Client: The target is the HicB-like antitoxin of toxin-antitoxin system domain-containing protein from the Microgenomates group.

Target sequence: MAKMRKRSILNFQVLITQDEDGMFVAVAPAIPGCHAQGSTYEEALVNIKDAMKLCLEVAKKDVKYRGKIDWPESKKNPKLLGIINIPIPSSMRAE

Starting minibinder: GYVPFRVEADGEEYEFPPPEDLHLEEVERVRAEELEPGRYRLVIVARDRDGNLVVFVAPARPVP

The two are predicted to dock like this:
Amino acid sequence: MAKMRKRSILNFQVLITQDEDGMFVAVAPAIPGCHAQGSTYEEALVNIKDAMKLCLEVAKKDVKYRGKIDWPESKKNPKLLGIINIPIPSSMRAE
Amino acid sequence: GYVPFRVEADGEEYEFPPPEDLHLEEVERVRAEELEPGRYRLVIVARDRDGNLVVFVAPARPVP
């Protein structure tokens, strides 16, 4: 009878942007070389998750690569507070 | 400059738009996966010139 493996949950941040052609571009900043794209937001999420799984499999066997990953249990990771737009009245054009 | 990348998987050639700073020097694995009839993605594991790992998963099109 096979036992269920104990799982650990690693929460890596993913950045998704959309380029001018509508392609969704995803990266995992904490995992070097980890890239994905998708035609939809959801496809990019699936693809970056699969890319991350592959990177982590390599990290099991490559100690040097494992050491380059910014593992998420670090208490000193800065928190993103936000990205905001600040409107500036355009009086500079009305000189 | 945009230039499509082409790779061979399972005897077929595929193309995809590369990330601008991605330099694939040594391809270790490439797999084309059919998600739906006629719709594919590539799964690429490679190394750059400095030996750094590059993993890339993206939609792709077969080249005729």

Consultant: Every structure here is predicted, and every binding outcome comes from scoring those modelled interfaces rather than from measurement.

Client: What does R29A/N52L/F56E do to the starting binder?

Consultant: Binder R29 grazes target L54, N52 hydrogen-bonds to target K68, and F56 rests against target H35, A36 and Q37. The variant is predicted to be strongly deleterious, with no reliable bound arrangement. Replacing a packed ring with a charge may be costly, but the edits cannot be separated.

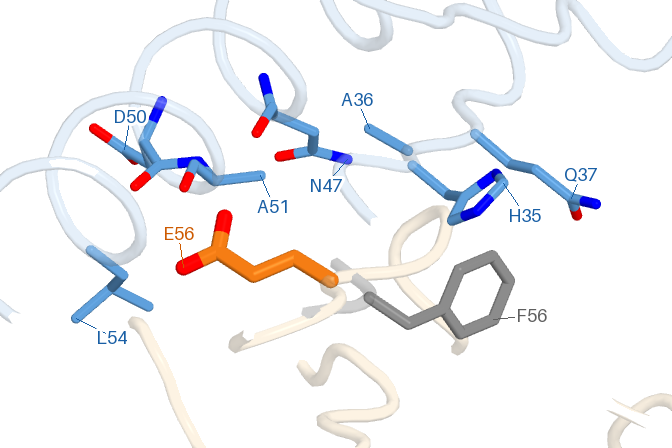
F56E overlaid on the earlier pose near target H35, A36 and Q37, with the old side chain gray, the new one orange and target residues blue. In every panel, a dashed line is a polar contact in that particular model; the text follows the consensus of the predictions, so the two can differ.

Client: What about R29H/R41Y?

Consultant: Besides R29's light contact, this alters R41, which hydrogen-bonds to target N47 and forms a salt bridge with target D50. The result is far inferior by the score, and its placement is uncertain. Tyrosine cannot supply a positive partner for that aspartate, which may contribute.

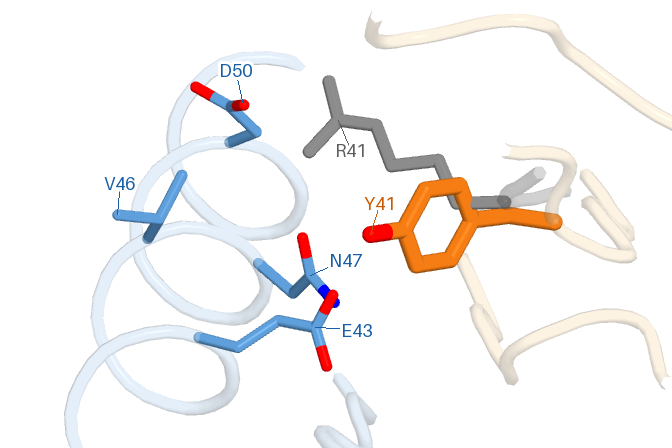
R41Y overlaid on the earlier pose, near target N47 and D50.

Client: How does Y2R/L53P fare?

Consultant: Binder Y2 has no stable target contact, while L53 lies against target V58 and Y65. The pair is predicted to be beneficial and is carried forward in the best design so far. P53 keeps both contacts, and R2 has no steady partner. Proline may stiffen the backbone while preserving nonpolar packing, though the contacts alone don't explain the gain.

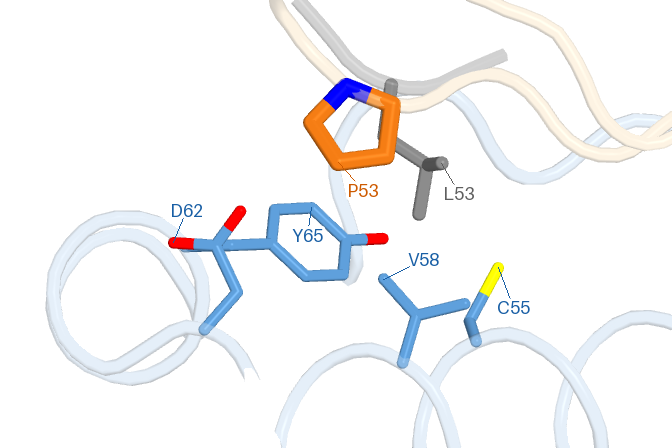
L53P beside target V58 and Y65.

Client: And R41E/F56S on that background?

Consultant: Binder R41 engages target N47 and D50, and F56 covers target H35 and Q37. This variant is inferior by the score. E41 puts a negative charge near target D50, and S56 only brushes target H35. Repulsion and lost packing are both plausible causes.

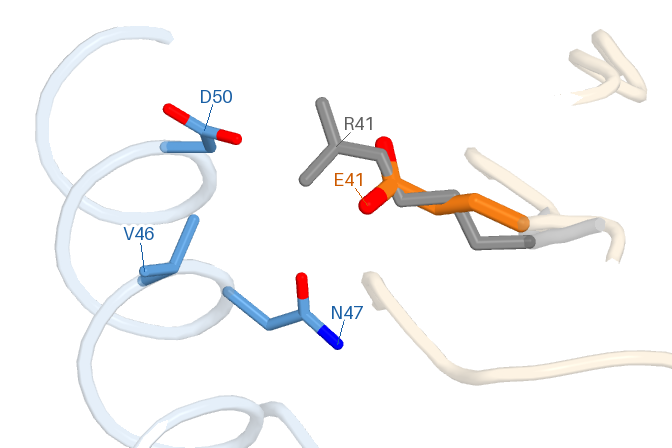
R41E near target N47 and D50.

Client: What happens with R39Q/V57K?

Consultant: Binder R39 forms a salt bridge with target E43. V57 makes backbone hydrogen bonds to target H35 and Q37, its side chain tucked against target N47 and A51. The edits are predicted to be highly deleterious, leaving no dependable pose. Lysine probably fits that snug site poorly, and glutamine gives up a charge pair.

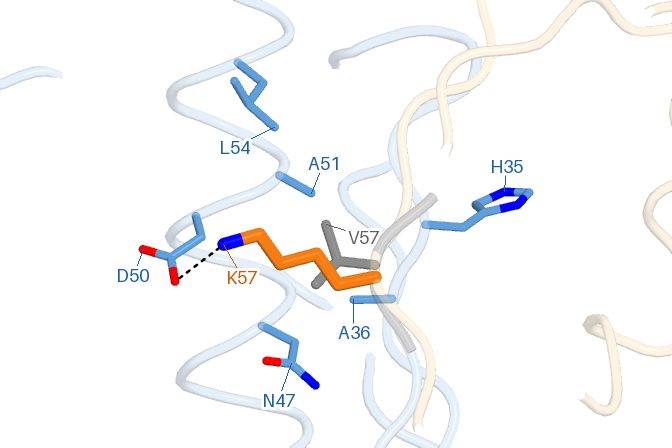
V57K among target H35, N47 and A51.

Client: How about P19V/R41G/R47K?

Consultant: Binder P19 skims target Q37, R41 holds target N47 and D50, and R47 pairs with target D62. By the score, this is far inferior to the best design so far. No convincing complex emerges. Glycine removes the side chain at 41 and may loosen its strand, although the other edits could matter too.

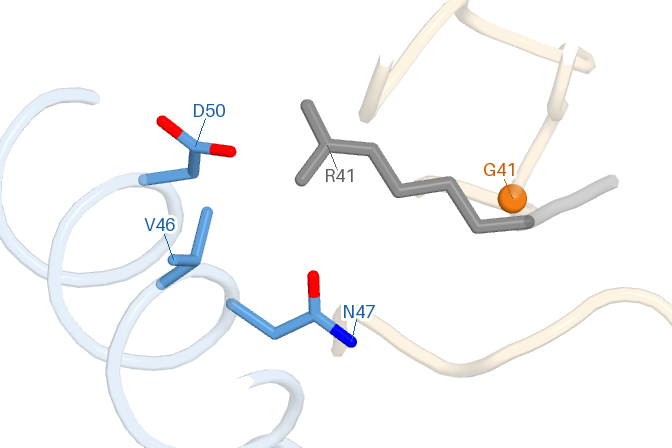
R41G near target V46, N47 and D50.

Client: What comes of L35F/N52L/V55M?

Consultant: Binder L35 lightly touches target E43, and N52 bonds to target K68. V55 pairs its backbone with target G33 and H35 while nestling against target A51, L54 and C55. The combination is predicted to be deleterious. F35 and L52 pack against the same partners, without the hydrogen bond at 52. M55 keeps the backbone bonds but trades target A51 for V58 and Y65. Methionine may be too long here, or the lost bond may count.

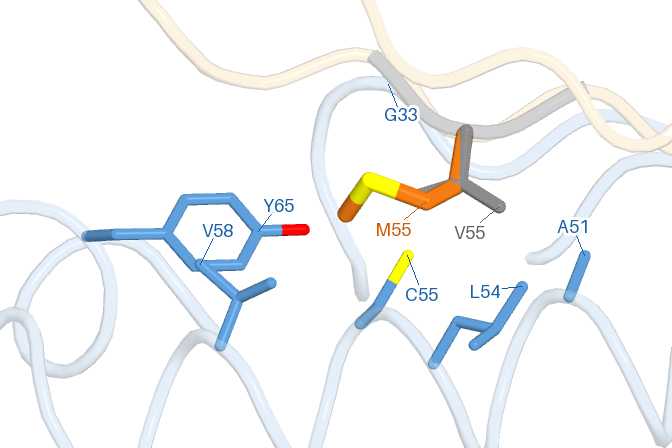
V55M amid target A51, L54, C55, V58 and Y65.

Client: And R47H/V54I?

Consultant: Binder R47 bridges to target D62, while V54 just reaches target G33 and H35. The variant is predicted to be neutral and is not kept. H47 loses the bridge, I54 stays peripheral, and binder V45 now meets target L54. That bridge seems dispensable, unless the added packing compensates.

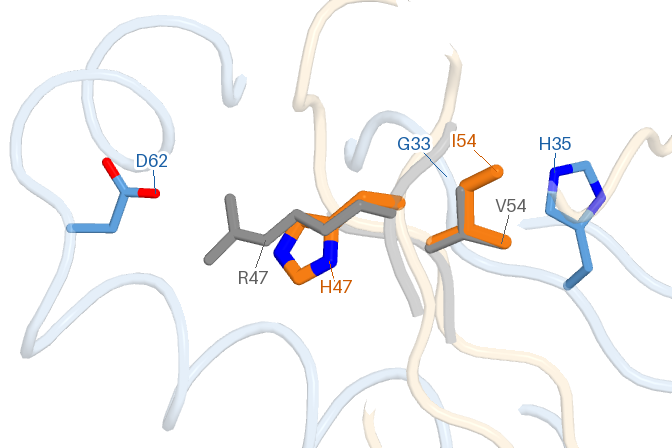
V54I and R47H with target G33, H35 and D62.

Client: What does P17Y/A58Q do?

Consultant: Both binder residues meet target Q37, P17 faintly and A58 more fully. The score is essentially unchanged, so the best design so far stands. Y17 gains a backbone hydrogen bond to that glutamine and Q58 still leans on it, but binder F56 no longer does. Gain and loss may cancel.

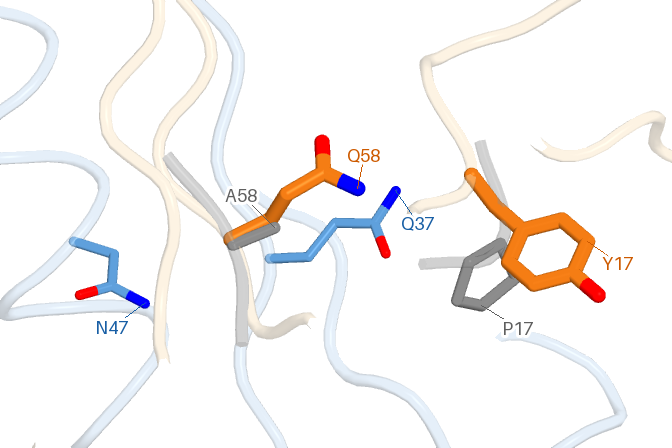
A58Q and P17Y with target Q37 and N47.

Client: How does L22S/R29K/A58G compare?

Consultant: Binder L22 has no steady partner, R29 grazes target L54, and A58 sits against target Q37. It is inferior by the score. Neither S22 nor K29 holds a contact. Binder G58 and A60 gain backbone hydrogen bonds to target N47 and E43, respectively, while binder R39 loses its salt bridge. Glycine's flexibility might let the strand shift unfavorably.

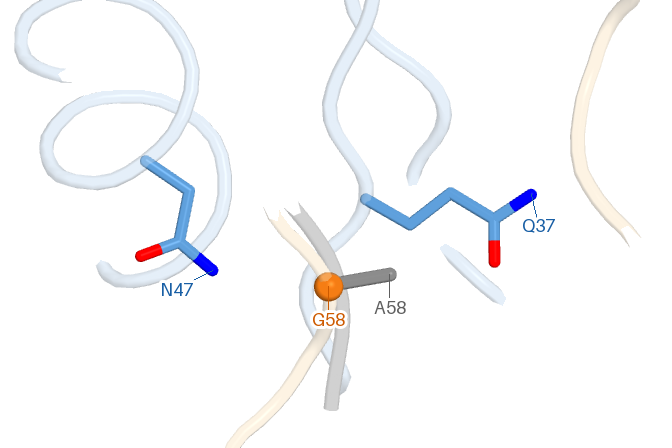
A58G near target Q37 and N47.

Client: What about R39K/F56Y?

Consultant: Binder R39 pairs with target E43, and F56 lies over target H35 and Q37. These edits are predicted to be neutral and are left behind. K39 retains the salt bridge, while Y56 keeps the packing, reaches target A36 and hydrogen-bonds to target Q37. Elsewhere, binder R2 pairs with target D19 and binder A58 loses its packing. Preserving charge and ring apparently suffices.

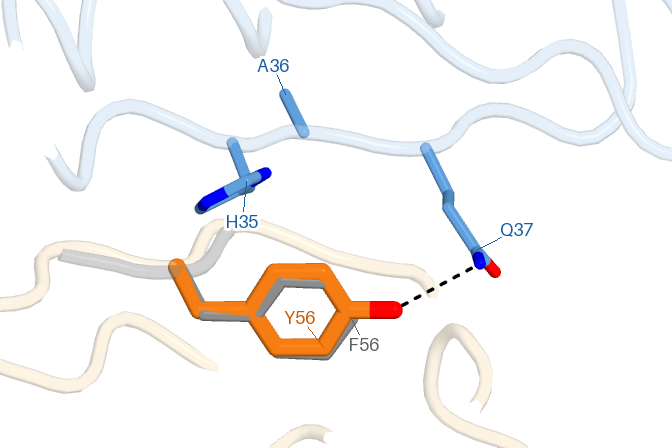
F56Y beside target H35, A36 and Q37.

Client: And V54Q/P59K?

Consultant: Binder V54 brushes target G33 and H35, and P59 fits against target M23, Q37 and G38. The prediction is strongly deleterious. Q54 gains a hydrogen bond to target H35, but K59 only skims target Q37, S39, E43 and N47. Losing proline's compact fit probably outweighs the new bond.

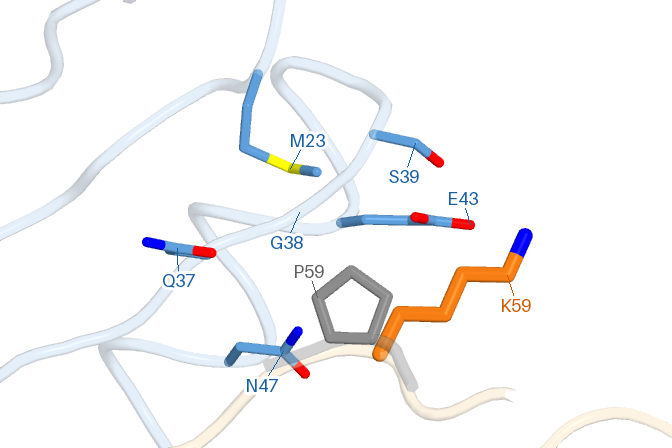
P59K near target M23, Q37, G38 and E43.

Client: What follows from R39N/V55P/P64A?

Consultant: Binder R39 bridges to target E43, V55 supplies packing and backbone bonds to target G33 and H35, and P64 has no lasting contact. The variant is far inferior by the score and cannot be placed reliably. Proline lacks the amide hydrogen used in strand pairing, making V55P a likely, though unisolated, cause.

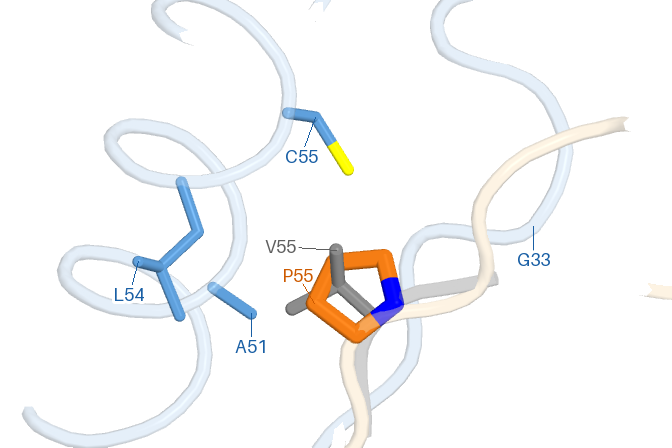
V55P with target G33, A51, L54 and C55.

Client: How does R41S/V57Q/A58T turn out?

Consultant: Binder R41 engages target N47 and D50, V57's side chain meets target N47 and A51, and A58 touches target Q37. Together the edits are predicted to be severely deleterious, with no trustworthy pose. Crowding a larger polar group into valine's site while removing a salt bridge could explain it.

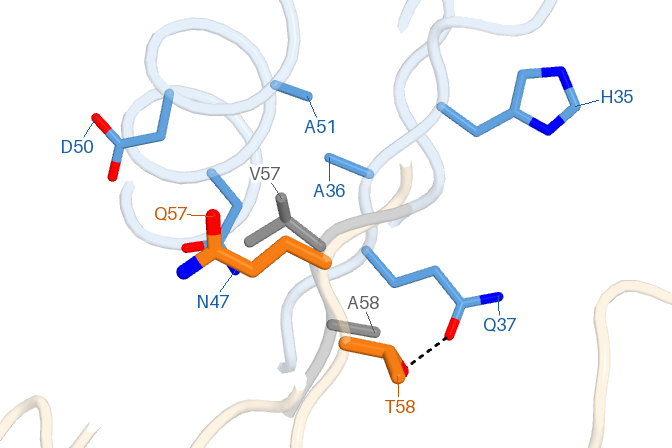
V57Q and A58T near target Q37, N47 and A51.

Client: What about R47E/V54E?

Consultant: Binder R47 pairs with target D62, and V54 sits lightly by target G33 and H35. This is inferior to the best design so far by the score. E47 has no steady contact, although E54 hydrogen-bonds to target H35 and binder G1 gains a backbone bond to target E20. Added negative charge may suit this acidic site poorly.

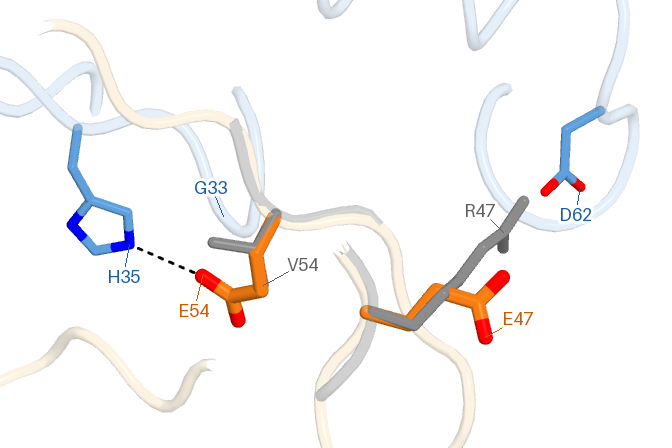
V54E and R47E with target G33, H35 and D62.

Client: And R39A/R41Q/R47K?

Consultant: These arginines form salt bridges with target E43, D50 and D62, respectively. Replacing them is predicted to be deleterious. A39 and K47 lack stable contacts, while Q41 hydrogen-bonds to target N47 and D50, and packing shifts around binder positions 57 to 59. Neutral hydrogen bonds seemingly cannot replace all those charge pairs.

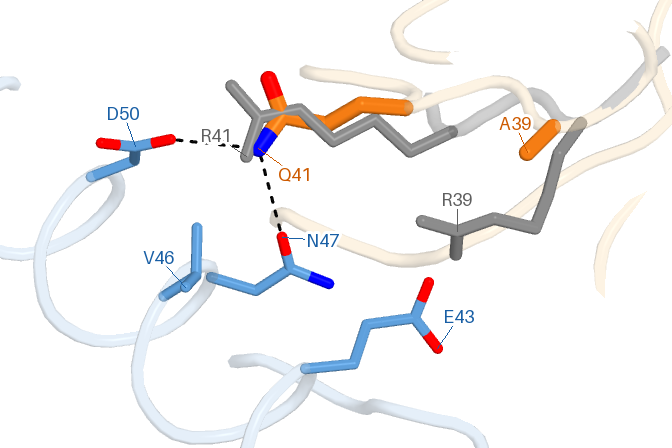
R41Q and R39A near target E43, N47 and D50.

Client: What does F16V/V43R do?

Consultant: Binder F16 has no stable contact, and V43 only grazes target L54. The variant is superior by the score and becomes the best design so far. V16 remains unengaged, while R43 lies along target D50 and L54, taking over the aspartate's salt bridge from binder R41. Binder V57 gains packing with target D50, P59 trades target M23 for E43, and A58 leaves target Q37. Arginine's long stem and charged tip plausibly suit this mixed patch, though neither edit is tested alone.

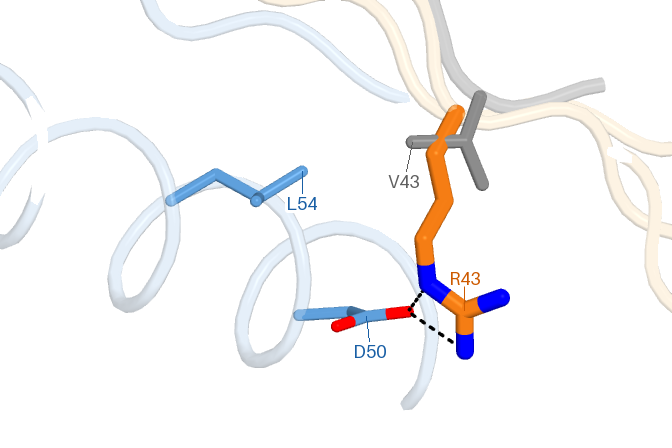
V43R beside target D50 and L54.

Client: From there, how does G1P/P18R/P62R fare?

Consultant: Binder G1 and P62 have no steady partners, and P18 skims target Q37. The edits are predicted to be beneficial and are kept. P1 brushes target E20, and neither new arginine holds a contact. Binder R2 now rests on target M23, and A58 regains target Q37. Extra positive charge may complement the acidic surface, but the contacts offer no clear explanation.

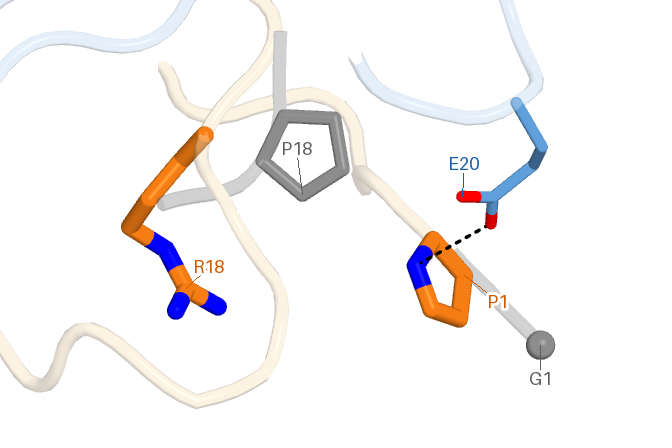
P18R and G1P with target E20.

Client: Which design is best overall?

Consultant: The one carrying G1P/Y2R/F16V/P18R/V43R/L53P/P62R, which is far superior to the start by the score and has a confidently predicted interface.

Its sequence is: PRVPFRVEADGEEYEVPRPEDLHLEEVERVRAEELEPGRYRLRIVARDRDGNPVVFVAPARRVP

In this model, binder R41 and R43 both form salt bridges with target D50, and binder R2 pairs with target D19 and D21.

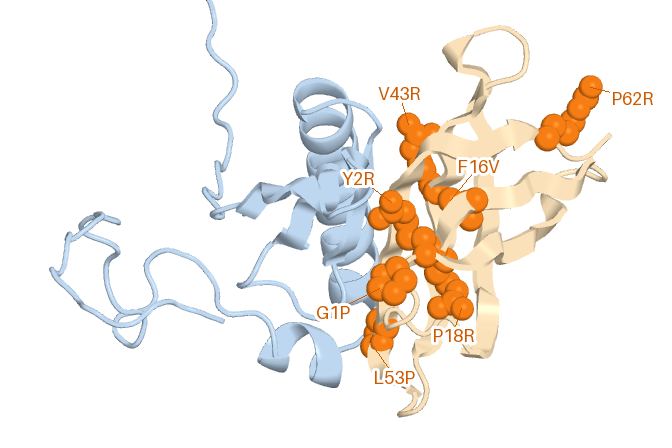
The whole final complex, with the target pale blue, the binder pale orange and side chains that differ from the start as orange spheres.

Client: So what does this target want from a binder?

Consultant: The predictions favor a strand that pairs with target G33, H35 and Q37 through binder V55 and V57, whose compact nonpolar side chains fit the helix around target A51. Alongside them, they favor phenylalanine or tyrosine at binder position 56 and prolines at 53 and 59.

They also favor positive charge around that strand: arginine or lysine at 39 for target E43, arginines at 41 and 43 for target D50, and arginine at 2 for target D19 and D21. The bridge from binder R47 looks less essential.

Since the edits come in groups, the cautions are inferences: avoid acidic residues facing this site, proline or methionine at 55, long polar side chains at 57, glycine at 58, lysine at 59, and losing either the arginine at 41 or the ring at 56.